Substitutions in a minibinder against a Bacillota head decoration protein

The target is a head decoration protein from Bacillota.

Target sequence: MPAYESVPYDNLIAGMVQPIVTQSIIIEPATGAVFTRGTVMARTGFATDGTWICTIVDSAAAGAAQKVPVAVLADEIVDASTVQQRATVYTQGEFNREALIFGGTDTIANHEAALNNAKIYTKRVVN

Starting binder sequence: SEEEDLRPQVYKMHATMKAMRKKAESAEGPDAEEERREIYEQMQKNQQAIKPVLRRLWAVARERREREAEEEQ

A model of the two together, with the target as the first chain:
């Protein structure tokens, strides 16, 4: 009987060897700002209290900060299309590379090195 | 608009994913492990399907914002 691998229900978290670190962020309102669990986020600013202001990473973005991945969205869905939202992200951990979602036409190849440098490790989940 | 069509699709796919997760978490009895395995496989397929819908939504929204910003010049 083949061994069944234990995977997260949403298949995002790929391991527990590295610490999983979370924090709150703010997502500012913008048309189409709907994000789901596993979306790779960039930090574009800070709120007055120091909370990160984030949006989806995109290597083709006009601003340099939006090209740099800093976190992975933990919440199942966040809809900031009309109002500011608070959300939970992972800033460190081991994640299923096929579950990550990038902006624009980006792929894991665009961001893998920067994610690793930020202690966001990406793994293939094999059976 | 295309954005108005795509946003409900994201919510529907998310709702489907949430229902699958709840079903997997609540599975019990002698067939529970096989039931969970089947649900997780379907969840993986749905996660791959939601990516292009999200990316299209983001692209359409970006194009709209860029047009509106230029018109305000």
């Amino acid at each position: 009987m083949p061994a069944y691998e234990s995977v997260p229900y949403d298949n995002l978290i790929a391991g527990m060897v590295q610490p999983i670190v979370t924090q709150s962020i703010i997502i500012e309102p913008a048309t189409g700002a709907v994000f789901t669990r596993g979306t790779v986020m960039a930090r574009t600013g800070f709120a007055t209290d120091g909370t990160w202001i984030c949006t989806i990473v995109d290597s083709a973005a006009a601003g340099a900060a939006q090209k740099v991945p800093v976190a992975v969205l933990a919440d199942e869905i966040v809809d900031a299309s009309t109002v500011q939202q608070r959300a939970t992200v992972y800033t460190q951990g081991e994640f299923n590379r096929e579950a990550l979602i990038f902006g624009g036409t980006d792929t894991i190849a665009n961001h893998e090195a920067a994610l690793n440098n930020a202690k966001i490790y990406t793994k293939r989940v094999v059976n | 608009s295309e954005e108005e069509d795509l946003r409900p699709q994201v919510y529907k796919m998310h709702a489907t994913m949430k229902a699958m997760r709840k079903k997997a978490e609540s599975a019990e009895g002698p067939d529970a492990e096989e039931e969970r395995r089947e649900i997780y496989e379907q969840m993986q397929k749905n996660q791959q399907a939601i990516k292009p819908v999200l990316r299209r939504l983001w692209a359409v929204a970006r194009e709209r914002r860029e047009r509106e910003a230029e018109e305000e010049q």

All structures and effects on binding described here are computed predictions, not laboratory measurements.

The first mutant changes R to Y at position 55, in the binder's second helix, and is far less likely to bind, by the model. R55 hydrogen bonds to the backbone of target F102 and D106 and rests against T105. Tyrosine gives up these contacts and lies against target I101 instead. The loop probably favors a flexible, positive donor over a rigid ring. The starting design remains the baseline.

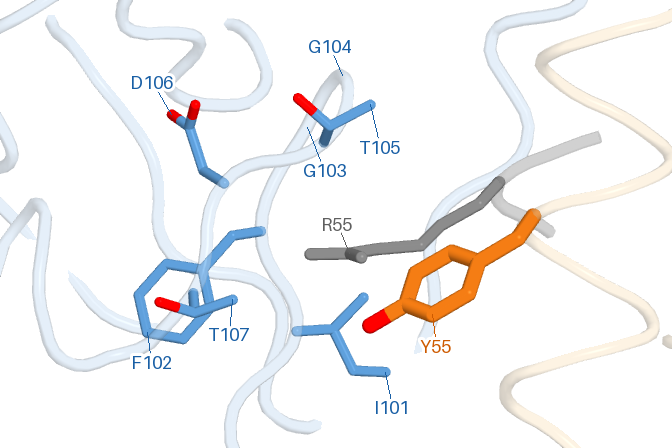
R to Y at position 55 beside target residues I101 to T107, with the old side chain gray, the new one orange and the target blue. Dashes in these pictures mark polar contacts in a single prediction; some don't hold up in repeat predictions, and the text doesn't count them.

Substituting R to K at position 55 is predicted to improve binding. Lysine keeps the hydrogen bonds to the target backbone at F102 and D106 and adds G104, though it leaves T105. Its compact charged tip may fit among the loop's carbonyl oxygens better than arginine's broad one. This mutant becomes the baseline.

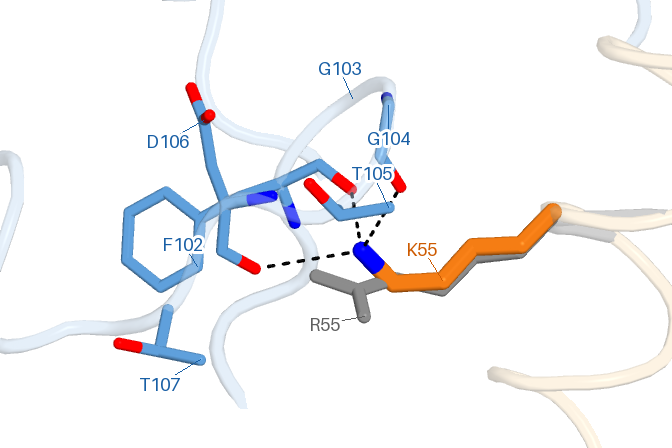
R to K at position 55, with target residues F102 to T107.

With R to V at position 21, in the first helix, computed binding goes down. R21 forms a salt bridge with target E76, whereas the short valine only grazes Y9. Losing the bridge seems to outweigh any relief from moving a positive charge away from target R37. Binder Q44 and Q47 also lose hydrogen bonds, and R21 is kept.

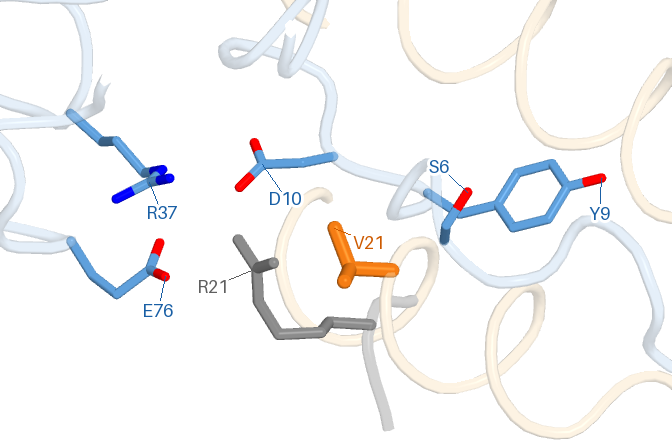
R to V at position 21, with target Y9, D10, R37 and E76.

Changing R to K at position 62, late in the second helix, leaves computed binding about level. In the baseline, R62 only brushes target D58, and lysine finds no lasting partner, so little appears to be at stake. The baseline stands.

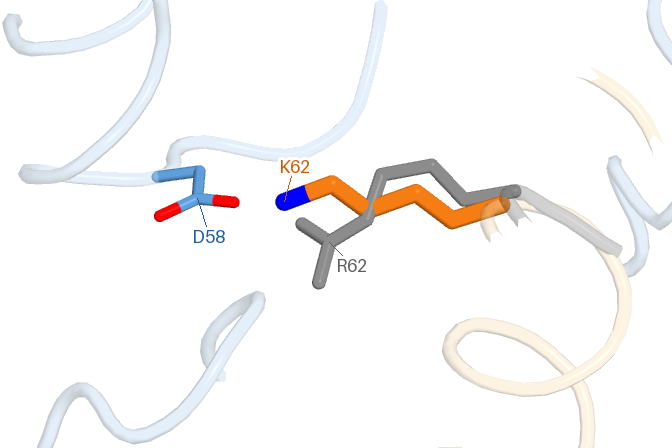
R to K at position 62, with target D58.

The substitution K to E at position 55 is predicted to impair binding severely. The hydrogen bonds to target F102, G104 and D106 disappear, leaving only glancing contact with the loop. Glutamate cannot donate to backbone carbonyls, and its negative charge probably repels them. Together with the tyrosine result, this points to a need for a positive donor, and K55 stays.

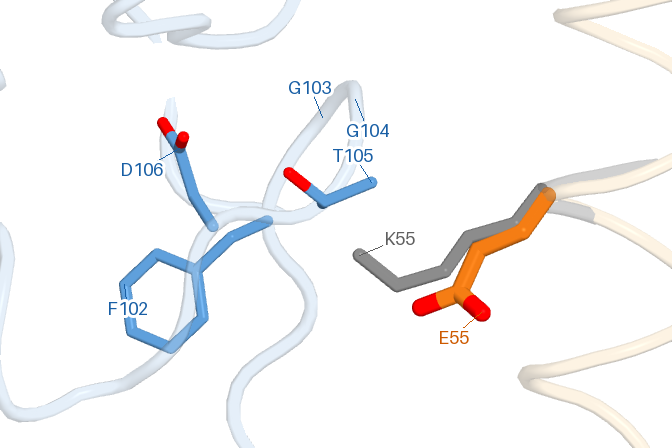
K to E at position 55, with target residues F102 to D106.

A mutant with Q to G at position 44, in the second helix, is less likely to bind, by the model. Q44 hydrogen bonds to target N96, while glycine has no side chain and hardly reaches N11. Binder Q47 also loses its packing against target A99. Glycine's tendency to loosen helices may add to the cost, and the substitution is dropped.

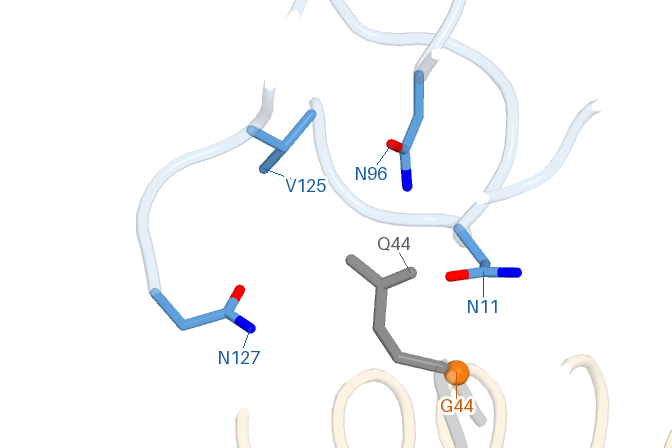
Q to G at position 44, with target N11, N96, V125 and N127.

Computed binding falls sharply with W to K at position 58, also in the second helix. W58 nestles against target F35, I56 and I101 and hydrogen bonds to the V34 backbone. The model cannot place the mutant reliably, so the lysine's contacts are unknown. A slender, charged side chain is presumably a poor replacement for a broad ring on this hydrophobic patch. W58 is retained.

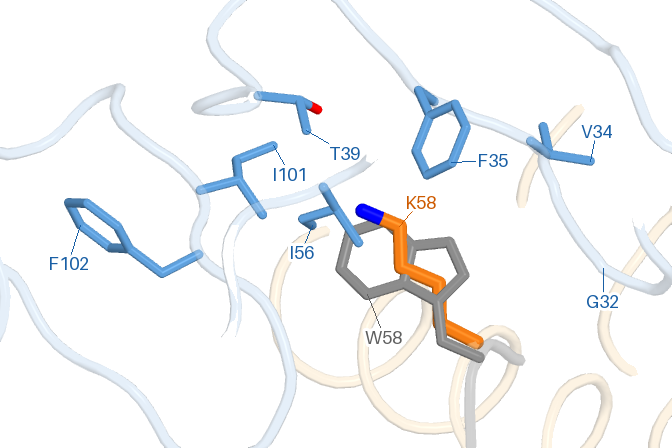
W to K at position 58, laid onto the earlier design's pose, with target V34, F35, I56 and I101.

Replacing Y with D at position 40, early in the second helix, is predicted to impair binding. The tyrosine lies against target N11 and V125, but aspartate holds no persistent contact. Hydrogen bonds from binder Q44 and Q47 are lost too. New contacts elsewhere, including binder R21 and E25 against target Y9, apparently do not make up for the missing ring. The baseline is unchanged.

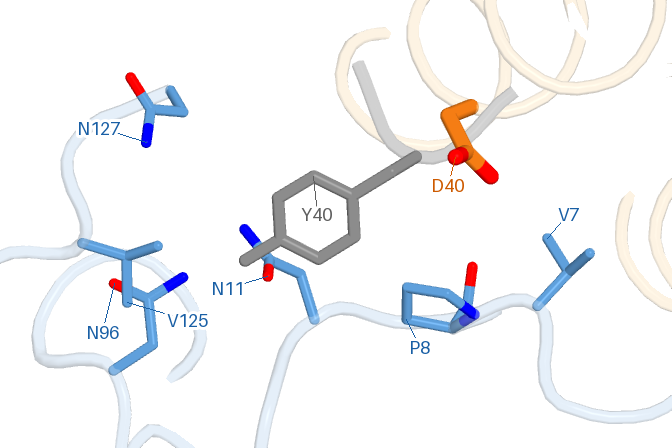
Y to D at position 40, with target V7, N11, N96 and V125.

The change H to S at position 14, in the first helix, makes the design far more likely to bind, by the model. Histidine sits against target E76 and I77. Serine still touches I77 but hydrogen bonds to the E76 backbone, and binder K18 now packs against E76. The smaller side chain may let the helix settle closer while supplying a well-placed hydroxyl. This mutant, carrying S14 and K55, becomes the baseline.

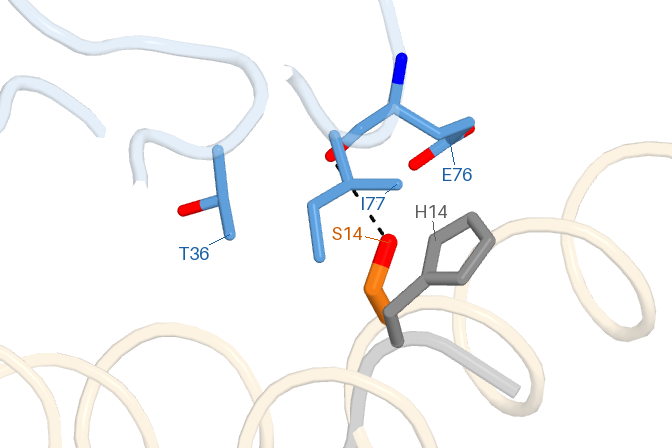
H to S at position 14, with target T36, E76 and I77.

For Y to F at position 40, computed binding is essentially unchanged. In the new baseline, Y40 lies along target V7, Y9 and D10 and hydrogen bonds to the Y9 backbone. Phenylalanine loses that bond and shifts to pack against D10, N11, V125 and N127. Set beside the aspartate result, this suggests that the ring matters more than its hydroxyl. Y40 stays.

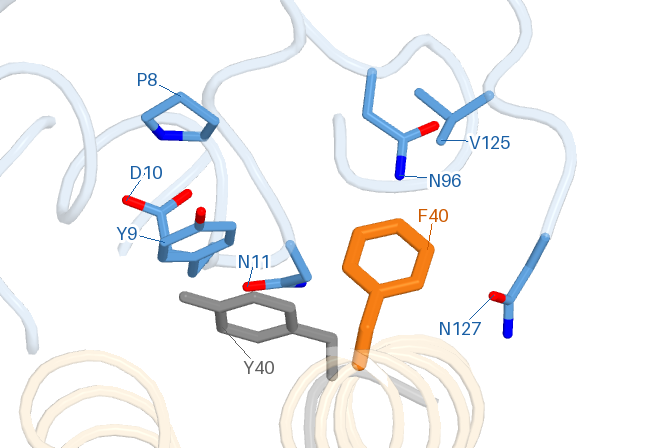
Y to F at position 40, with target Y9, D10, N11, V125 and N127.

Substituting M to Q at position 43, in the second helix, has no clear predicted effect on binding. Methionine rests on target N11. Glutamine keeps that contact, touches D10 and hydrogen bonds to the backbone of Y9 and N11. However, binder Y40 loses its own hydrogen bond and packing with Y9, so gains and losses may cancel. The substitution is not carried forward.

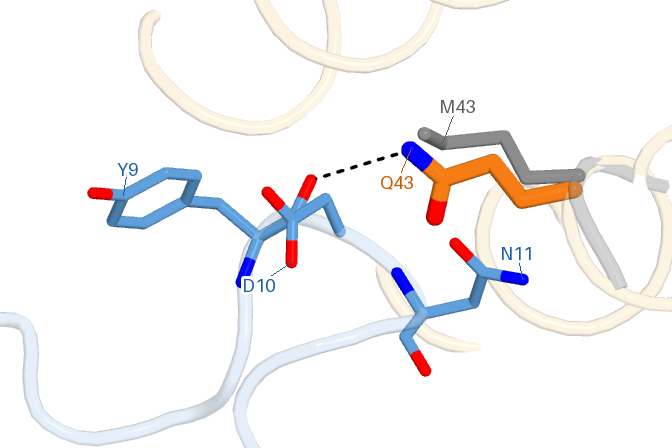
M to Q at position 43, with target Y9, D10 and N11.

With E to H at position 25, near the end of the first helix, the design is about as likely to bind, by the model. Glutamate only skims target Y9, whereas histidine packs against it. This added contact seems too peripheral to matter, and E25 is kept.

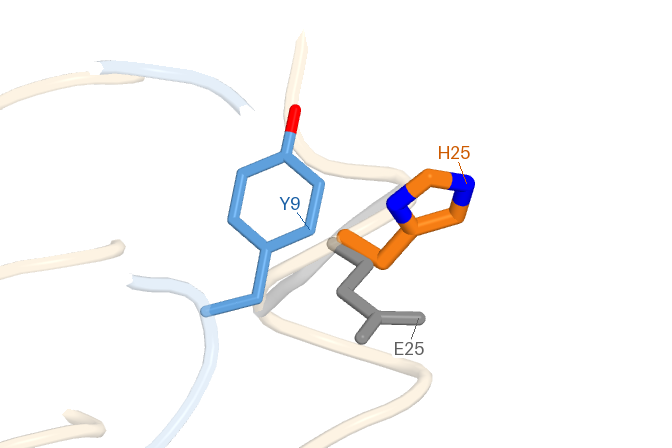
E to H at position 25, with target Y9.

Computed binding holds steady after E to S at position 33, near the start of the second helix. Glutamate makes only a faint contact with target Y4, and the shorter serine has no regular partner. The baseline remains.

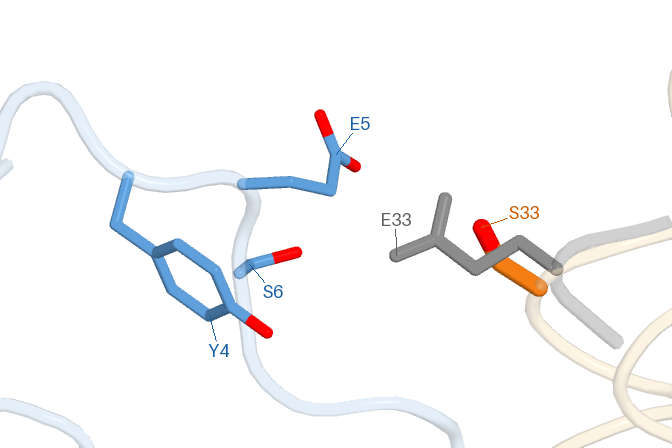
E to S at position 33, with target Y4, E5 and S6.

The substitution E to K at position 33 is likewise predicted to make little difference to binding. The faint contact with target Y4 goes, and nothing stable replaces it. Tolerance of both shortening and charge reversal suggests that this position lies outside the working interface. E33 stays.

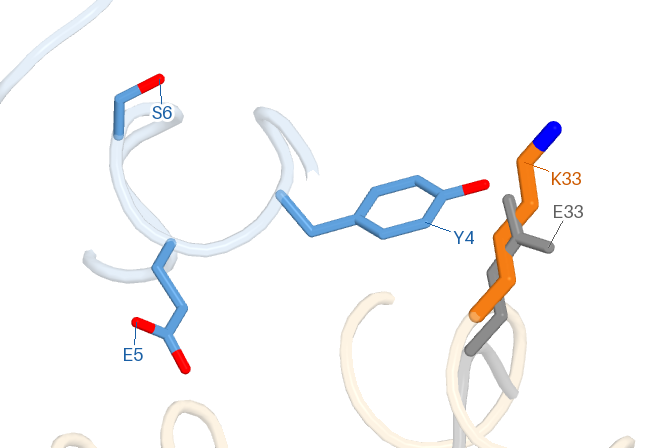
E to K at position 33, with target Y4, E5 and S6.

Changing K to D at position 18, in the first helix, leaves computed binding much as it was. Both side chains pack against target E76, although aspartate brings a like charge close to it. Binder R36 gains a contact with target Y9, but the contacts do not clearly explain why the repulsion is tolerated. K18 is retained.

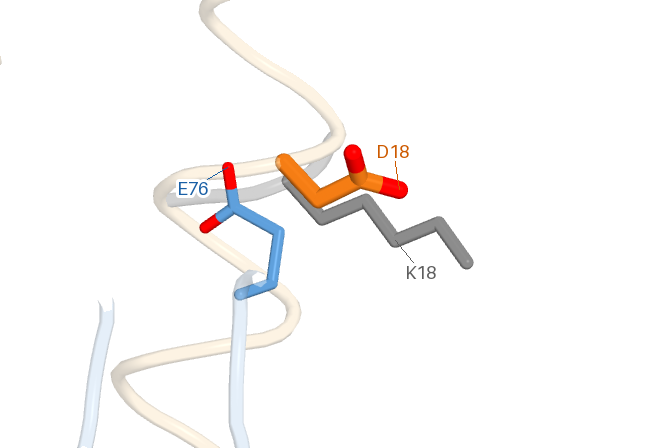
K to D at position 18, with target E76.

A mutant with E to D at position 25 is neither more nor less likely to bind, by the model. The shorter acid gives up a marginal touch on target Y9. As with histidine, the position seems to contribute little, and the baseline stands.

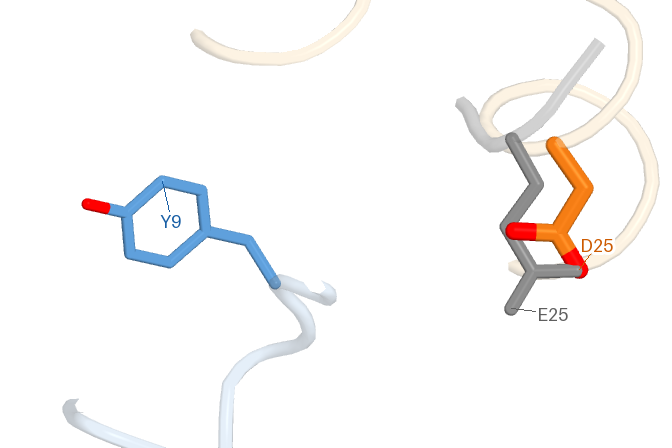
E to D at position 25, with target Y9.

Computed binding goes down with A to Y at position 61, late in the second helix. Alanine fits against target T31. Tyrosine spreads across A30, T31 and G32, but binder R65 loses its hydrogen bond to the T31 backbone. The bulky ring may crowd this loop, and A61 is kept.

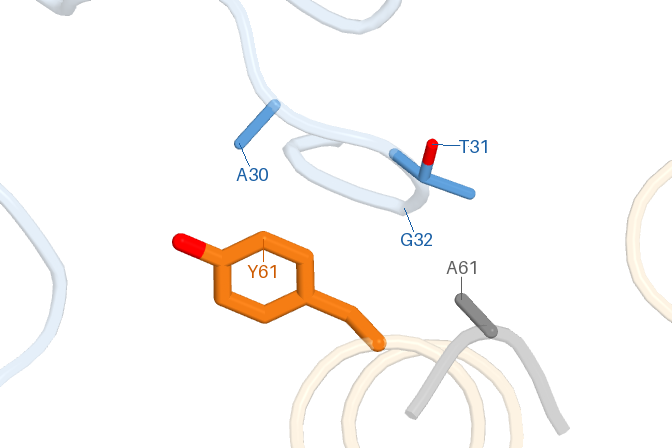
A to Y at position 61, with target A30, T31 and G32.

The best design overall carries R to K at position 55 and H to S at position 14. By the model, it is far more likely to bind than the starting design, and its interface is confidently predicted.

Final binder sequence: SEEEDLRPQVYKMSATMKAMRKKAESAEGPDAEEERREIYEQMQKNQQAIKPVLKRLWAVARERREREAEEEQ

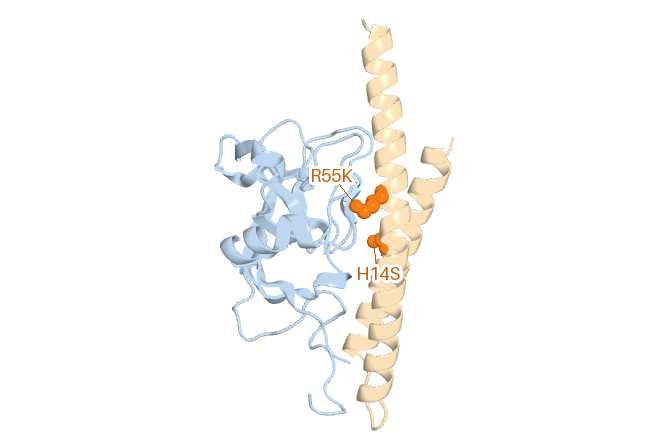
The final complex, with the target pale blue, the binder pale orange and the side chains that differ from the start as orange spheres.

Against this target, the predictions favor an aromatic anchor supported by hydrogen bonds to exposed backbone. On the binder's second helix, W58 covers target F35, I56 and I101, and position 55 needs a flexible, positive donor for the loop around F102 and G104, with lysine preferred to arginine. An aromatic ring at 40, Q44 for target N96 and a small residue at 61 are also favored. On the first helix, the model prefers a small hydroxyl at 14 for the target E76 backbone and arginine at 21 to pair with E76 and D10. Binder R7 and Y11 engage target D79, while Q47, Q48 and K51 bond to the backbone from E98 to L100, though none of these was substituted.

The predictions argue against tyrosine or an acid at 55, lysine at 58, valine at 21, aspartate at 40, glycine at 44 and a bulky ring at 61. Positions 18, 25, 33, 43 and 62 tolerate the substitutions tried, and added contact alone does not reliably raise computed binding.